# Fitting a nanobody to an NTP pyrophosphohydrolase

The starting design is a 113-residue nanobody set against an NTP pyrophosphohydrolase from Micrococcales, possibly a single domain of it.

Target: MVPGRISVTPRALERVARGVAADHLGVGSSRVSVRLADSNGSLSVSVTSPLRAAPLGSTADAPGLVTRSEQARAGIARDITALSGSQVGSVALRITGVDIVEPRRVV

Starting binder: QVQLQESGGGLVQAGGSLRLSCAASGNIEELNPQGWYRQAPGKEREFVAAIGPYGTPVYADSVKGRFTISRDNAKNTVYLQMNSLKPEDTAVYYCASSALRYWGQGTQVTVSS

In silico complex, binder last:
């Protein structure tokens, strides 16, 4: 059945958090800063990073920055738990800038 | 349901290399993120490496610089290239996905001195 606990060192947890955040924000890991803190047995994650986004109004399906940020917070929390087994109580994003780029979804 | 199958383990001398594979089948929409974990005798499973849905790799300190995780999306296969192996790397290696819900059966890696 599903195993219980996975042993993840504090440094491995920070690397997981930074990598997961970079993945969801669409930027290189070197541009992402994370801080982890214990808050009543759950992990509080603070992320400082740019955000890669499409230009405003470029597609009808592109979410606004608030929605994009909410989606990123949720994905980051989910994936840190998915990879480490650690309970994440909160994810705070500080977006330092927006990299406006056209998506390159070519074949 | 996702089925995961590890392969590529074996016996190798210290300093040698092995490449592990984790082939996935079934409902592949549930695969990401994927990771490698290992369990030595008498120890809990520990994190080794992971790859996010957009391809960003993550490594434990003990393997960074020696191991490389990668994914071939066309084959739904994740690889772990293990170089400069040490006796301390001896363990059963497992791949896992979908919030640790799906696990392979494990593949034994034994590094002799």
């Amino acid at each position: 059945m599903v195993p219980g606990r996975i042993s993840v060192t504090p440094r491995a947890l920070e690397r997981v958090a930074r990598g997961v955040a970079a993945d969801h924000l669409g930027v290189g890991s070197s541009r992402v800063s994370v801080r982890l803190a214990d808050s009543n047995g759950s992990l509080s994650v603070s992320v400082t990073s740019p955000l890669r986004a499409a230009p405003l109004g470029s597609t009808a399906d592109a979410p606004g920055l608030v929605t994009r940020s909410e989606q990123a917070r949720a994905g980051i929390a989910r994936d840190i738990t998915a990879l480490s087994g650690s309970q994440v109580g909160s994810v705070a994003l500080r977006i330092t800038g927006v990299d406006i780029v056209e998506p390159r979804r070519v074949v | 349901q996702v089925q995961l199958q590890e392969s590529g383990g074996g016996l190798v001398q210290a300093g040698g290399s092995l490449r592990l594979s984790c082939a996935a089948s079934g409902n592949i929409e549930e695969l990401n993120p994927q990771g490698w974990y290992r369990q030595a005798p008498g120890k809990e499973r520990e994190f080794v490496a992971a790859i996010g849905p957009y391809g960003t790799p993550v490594y434990a300190d003990s393997v960074k610089g020696r191991f490389t995780i990668s994914r071939d999306n066309a084959k739904n296969t994740v690889y772990l290239q293990m170089n400069s192996l040490k006796p301390e790397d001896t363990a059963v290696y497992y791949c896992a996905s979908s919030a640790l819900r799906y696990w392979g059966q494990g593949t034994q890696v034994t590094v002799s001195s």

Each complex here is a computer model, so every binding outcome is a prediction rather than a measurement. Numbering is sequential along each chain and follows no antibody scheme.

The binder's CDR2 loop lies along the target helix carrying R15, V16, G19 and D23. CDR1 and CDR3 meet another target helix at D79, A82 and L83. The framework covers the target's N-terminal stretch around I6, and binder D61 forms salt bridges with target R11 and R15.

Each trial changes the binder and is compared with the baseline, the best design up to that point.

## The three CDR loops

Trial 1. What follows from P to K at position 33 with L to E at position 100?

Result: The pair is expected to hurt greatly, and no reliable pose emerges. In the baseline, binder P33 rests on target D79, A82 and L83, and binder L100 on target I6. Charges may suit these largely nonpolar contacts poorly, though the two effects cannot be separated.

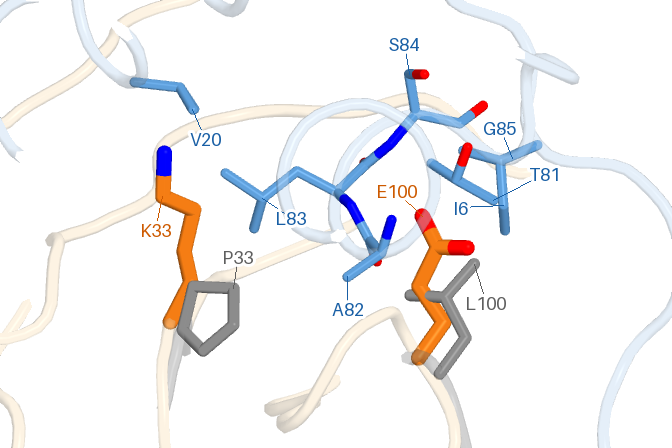
P to K at 33 and L to E at 100 on the baseline pose near target I6, A82 and L83, with old side chains gray, new ones orange and target residues blue. Throughout, dashed lines are the polar contacts of just the one model drawn; the text goes by what most predictions agree on, which may be fewer bonds.

Trial 2. How do Q to W at position 34 and G to H at position 55 fare together?

Result: They are predicted to be strongly deleterious. Binder Q34 only grazes target L83, while the backbone of binder G55 hydrogen-bonds to target D23. Either larger residue could crowd its surroundings, but the variant's placement is too uncertain to tell.

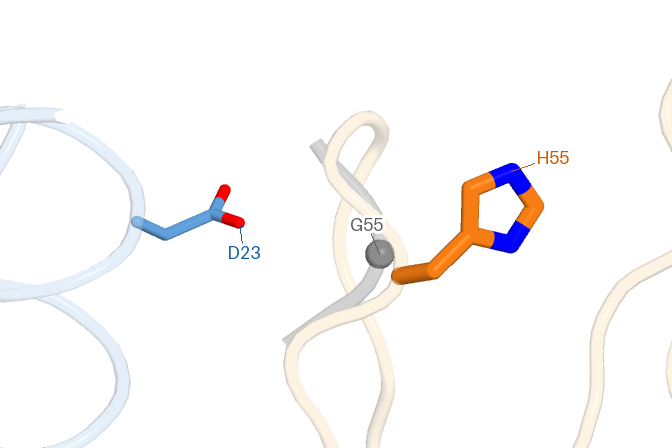
G to H at 55 on the baseline pose, beside target D23.

Trial 3. What does R to Y at position 101 do?

Result: This CDR3 substitution is expected to hurt badly, leaving no dependable pose. Binder R101 makes only glancing contact with target V2, too little to explain the loss.

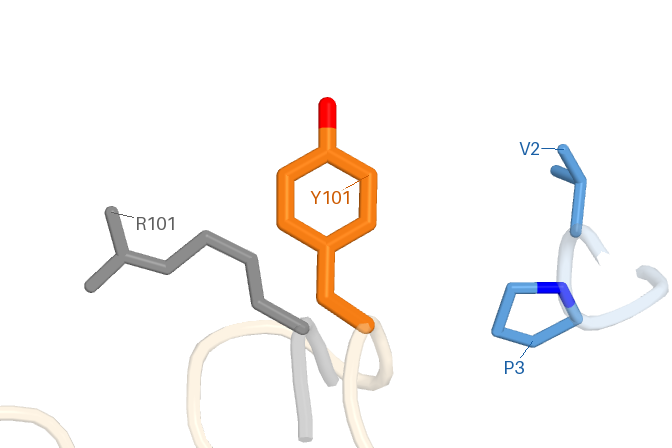
R to Y at 101, near target V2 and P3.

Trial 4. What comes of P to M at position 33 with V to D at position 58?

Result: The combination is predicted to be highly deleterious, and the model cannot place it confidently. Methionine lacks the ring that restrains CDR1. Aspartate puts a charge where binder V58 lies against target R15, V16 and G19, and burying it could cost more than the nearby arginine repays.

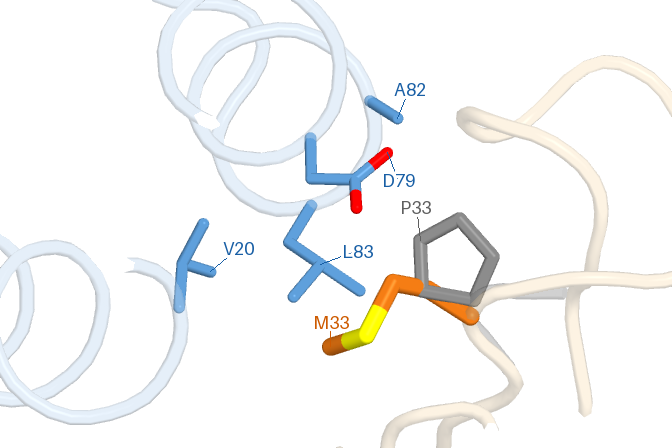
P to M at 33 on the baseline pose, near target D79, A82 and L83.

Trial 5. How does CDR2 respond to G to P at position 52 and Y to E at position 54?

Result: Together they are expected to hurt severely, with no settled pose. Binder G52 brushes target D23, while binder Y54 packs against target D23 and H24 and makes a backbone hydrogen bond to D23. Proline might distort the loop, and glutamate might repel the aspartate.

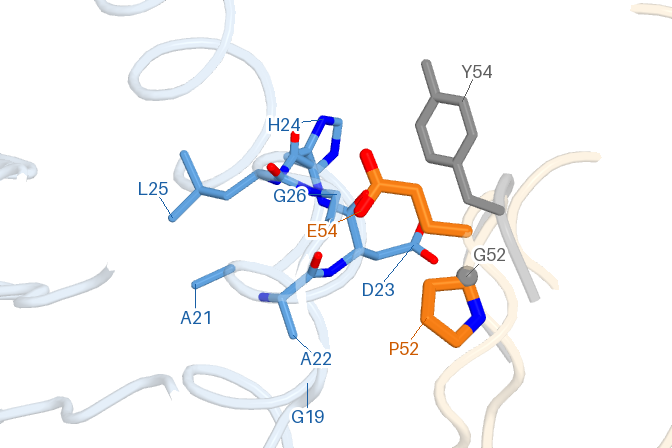
G to P at 52 and Y to E at 54 on the baseline pose, near target D23 and H24.

Trial 6. What happens with P to S at position 33 and Q to W at position 34?

Result: The effect is predicted to be strongly deleterious. Serine offers less nonpolar surface than proline to target A82 and L83, and tryptophan adds bulk next door. The pose is unresolved, and neither substitution can be singled out.

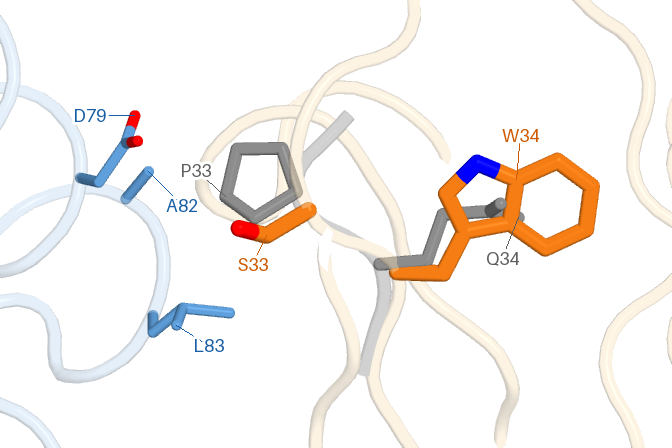
P to S at 33 and Q to W at 34 on the baseline pose, near target D79, A82 and L83.

Trial 7. What is the effect of N to A at position 32 with G to T at position 52?

Result: These are expected to hurt, and the pose becomes uncertain. Binder N32 has no consistent target contact to lose. Threonine's branched side chain may fit awkwardly beside target D23, although a change in CDR1 shape is also possible.

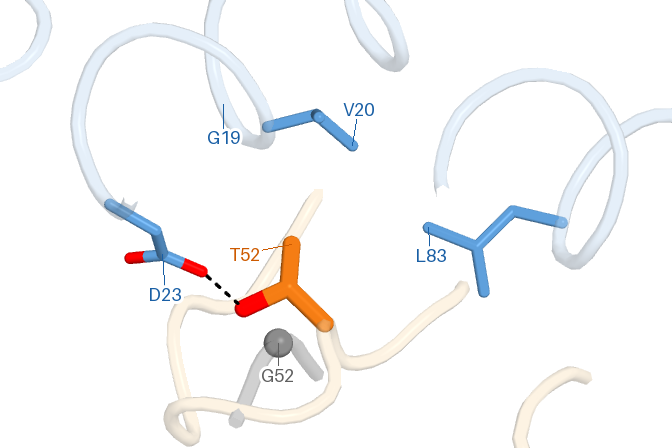
G to T at 52, near target G19, D23 and L83.

Trial 8. How does Q to M at position 34 fare alone?

Result: It is predicted to be deleterious. Methionine could in principle improve on glutamine's faint contact with target L83, yet no convincing pose appears. The contacts leave the cause open.

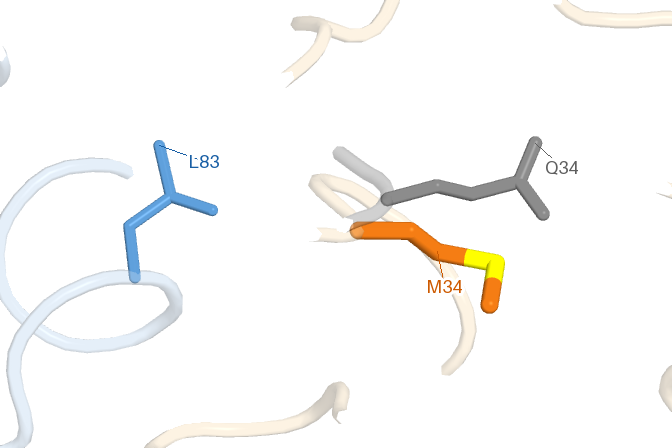
Q to M at 34, beside target L83.

Trial 9. What about Y to V at position 54 with R to K at position 101?

Result: The pair is expected to hurt considerably, and its placement is unreliable. Valine removes the ring lying on target D23 and H24. Lysine keeps the positive charge near target V2, but that does not establish it as harmless.

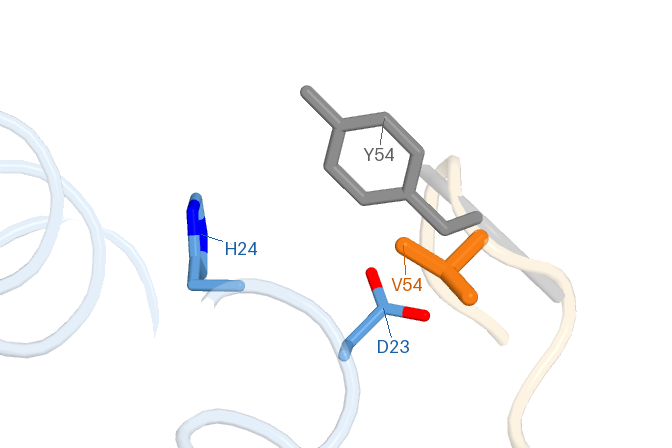
Y to V at 54 on the baseline pose, near target D23 and H24.

## Along the helix from target R15 to D23

Trial 10. What follows from Y to R at position 54 with Y to N at position 59?

Result: This variant is predicted to be deleterious. Binder R54 keeps the packing and backbone hydrogen bond to target D23 and adds a bond to that residue's backbone. However, it loses target H24 and approaches target R68, which may repel it. Binder N59 makes a backbone hydrogen bond to target R15, which tyrosine only skimmed.

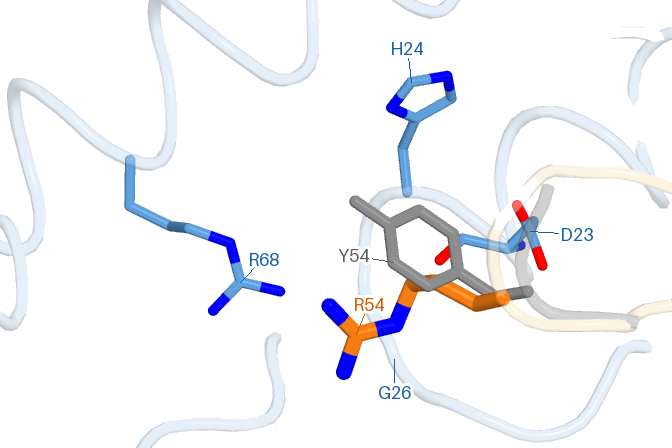
Y to R at 54, near target D23, H24 and R68.

Trial 11. What follows from L to R at position 31 with Y to N at position 59?

Result: The pair is expected to help, and both substitutions enter the baseline. Binder N59 again bonds to target R15, while binder R31 lightly touches target R78 where leucine had no steady contact. Neither is tested alone, but the comparison suggests that arginine at 54 was the liability in trial 10.

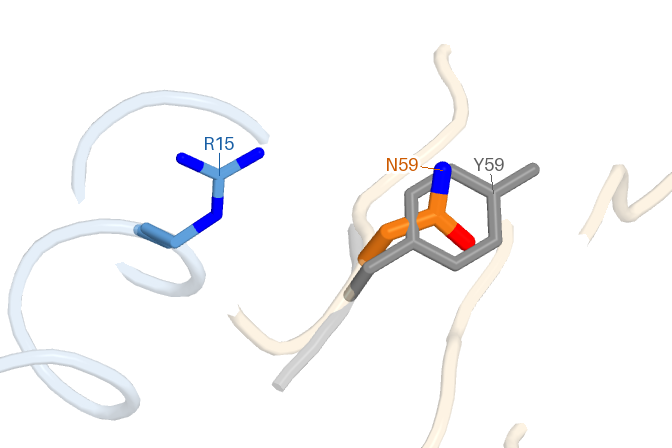
Y to N at 59, beside target R15.

Trial 12. How do T to N at position 56 and V to A at position 58 fare?

Result: They are predicted to be highly deleterious. Binder N56 still packs on target G19 and D23 and hydrogen-bonds to D23, but threonine's backbone bond to D23 disappears, as does that of binder G55. The shorter A58 no longer reaches target G19.

The framework also shifts: binder R45 loses a backbone bond to target R5, while binder F47 gains one to target S7 and packs on target V8. These gains apparently cannot offset a looser CDR2.

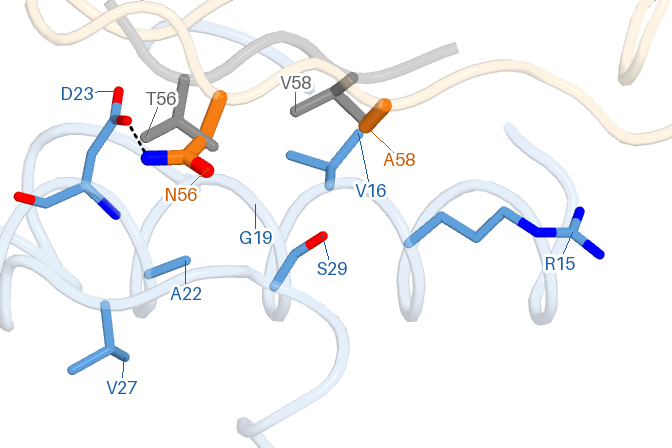
T to N at 56 and V to A at 58, near target R15, V16, G19 and D23.

Trial 13. What does V to P at position 58 do?

Result: Proline here is expected to hurt greatly, and no trustworthy pose remains. It is nonpolar like valine, but constrains the backbone and removes its amide hydrogen. Packing against target R15, V16 and G19 probably depends on shape as well as hydrophobicity.

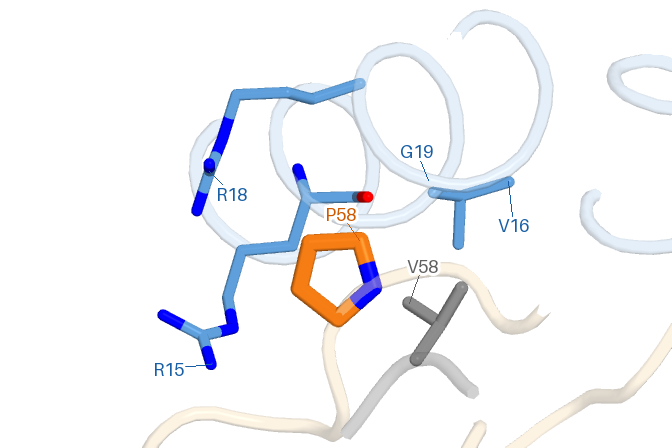
V to P at 58 on the baseline pose, near target R15, V16 and G19.

Trial 14. What is the effect of Y to S at position 54?

Result: Serine is predicted to be strongly deleterious, with the binder's placement in doubt. It keeps a hydroxyl but lacks the ring that covers target D23 and H24. Alongside the other replacements at 54, this suggests that the aromatic ring matters.

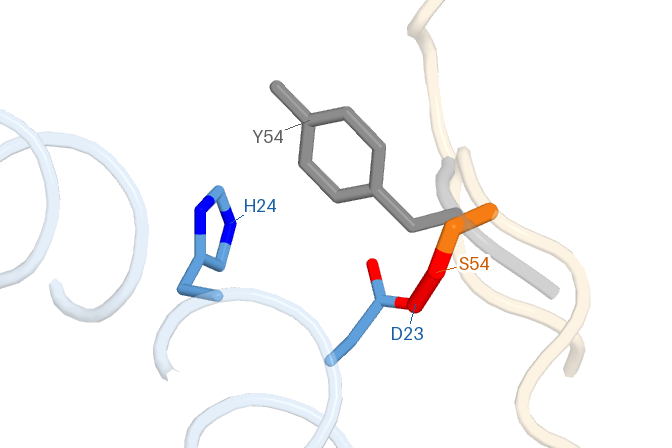
Y to S at 54, near target D23 and H24.

Trial 15. What comes of G to A at position 52?

Result: Alanine is predicted to be beneficial and joins the baseline. Its methyl group packs against target D23, which glycine hardly reached. It plausibly fills a gap too tight for the proline and threonine tried earlier in pairs. Binder Y54 loses contact with target H24, so that contact seems dispensable.

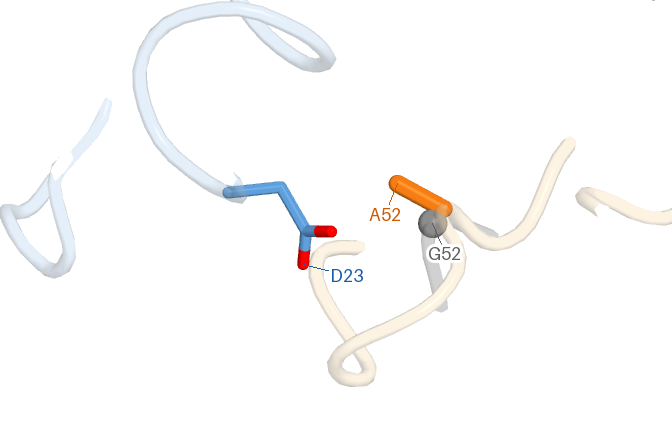
G to A at 52, beside target D23.

## Around target D79 and A82

Trial 16. How do P to R at position 53 and A to G at position 99 fare together?

Result: They are expected to help, and both are carried forward. Binder P53 simply packs on target D79, whereas R53 forms a salt bridge with it and a backbone hydrogen bond to target D23, despite the like charge of target R78 nearby.

Binder G99 trades alanine's packing on target A82 for a hydrogen bond between their backbones, perhaps by letting CDR3 approach more closely. Binder L100 also reaches target G85, while binder N59 loses its bond to target R15. Either substitution could supply the gain.

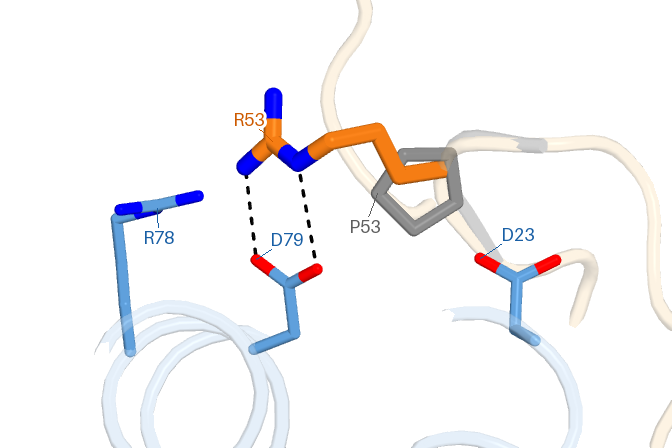
P to R at 53, near target D23, R78 and D79.

Trial 17. What happens with P to H at position 33 and T to R at position 56?

Result: The pair is expected to hurt severely. Binder H33 keeps proline's packing on target D79 and L83, adds A82 and hydrogen-bonds to D79. Binder R56 forms a salt bridge with target D23 and reaches target A22 and S29.

Yet the backbone bonds from binder positions 55 and 56 to target D23 vanish, and binder V58 leaves target G19. In the framework, F47 gains a backbone bond to target S7 as E44 loses contact with it. As in trial 12, disturbing CDR2 seems to outweigh the new contacts.

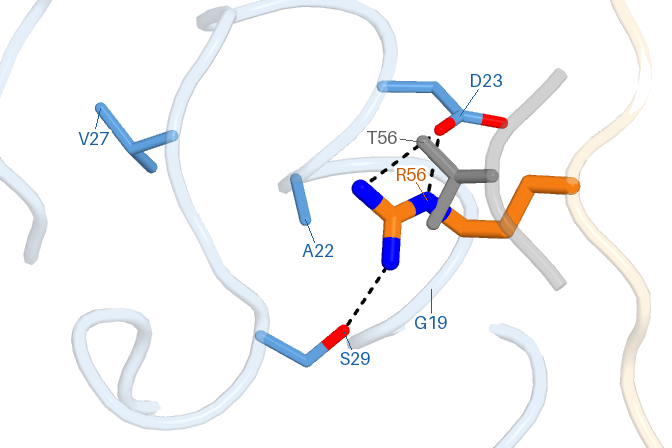
T to R at 56, near target G19, A22, D23 and S29.

Trial 18. What follows from P to H at position 33 with S to N at position 97?

Result: The combination is predicted to be deleterious. Binder H33 packs on target A82 and L83 but loses D79, and binder N97 gives up serine's slight touch on target A82. Binder N59 regains its bond to target R15 and binder D61 packs there too, evidently without compensating. The two substitutions' shares remain unknown.

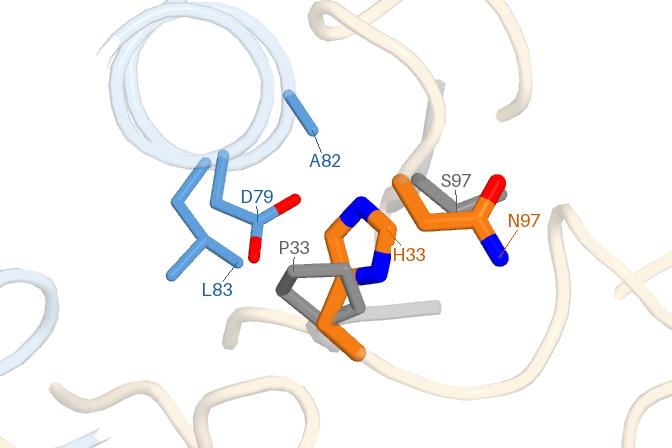
P to H at 33 and S to N at 97, near target D79, A82 and L83.

## The whole interface

The best design comes from trial 16. It carries L to R at position 31, G to A at 52, P to R at 53, Y to N at 59 and A to G at 99. Together these are expected to help greatly relative to the start, and the modelled interface is confident.

Final binder: QVQLQESGGGLVQAGGSLRLSCAASGNIEERNPQGWYRQAPGKEREFVAAIARYGTPVNADSVKGRFTISRDNAKNTVYLQMNSLKPEDTAVYYCASSGLRYWGQGTQVTVSS

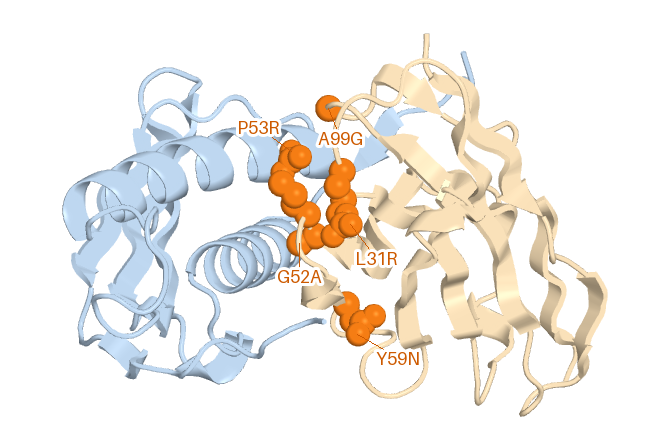
The final complex, with the target pale blue, the binder pale orange and side chains that differ from the start as orange spheres.

The predictions favor a CDR2 that wraps target D23 in backbone hydrogen bonds from binder positions 53 to 56. That means a small alanine at 52, tyrosine at 54, glycine at 55 and threonine at 56, with valine at 58 against target V16 and G19. Arginine at 53 facing target D79 and glycine at 99 beside target A82 are favored as a pair, as are the binder's R31 and N59.

The favored design also covers nonpolar patches, with binder P33 and A50 on target L83 and binder Y37, L100 and W103 on target I6. Its framework makes backbone bonds from R45 to target R5 and S7, and salt bridges from E44 to target R5 and from D61 to target R11 and R15, though no trial replaces these three residues.

The predictions discourage methionine at binder position 34, serine at 54, proline at 58 and tyrosine at 101, each unfavorable alone. Replacing binder P33 or T56 also looks risky, on the evidence of paired substitutions only. Above all, they disfavor trading the backbone bonds around target D23 for extra side-chain contacts.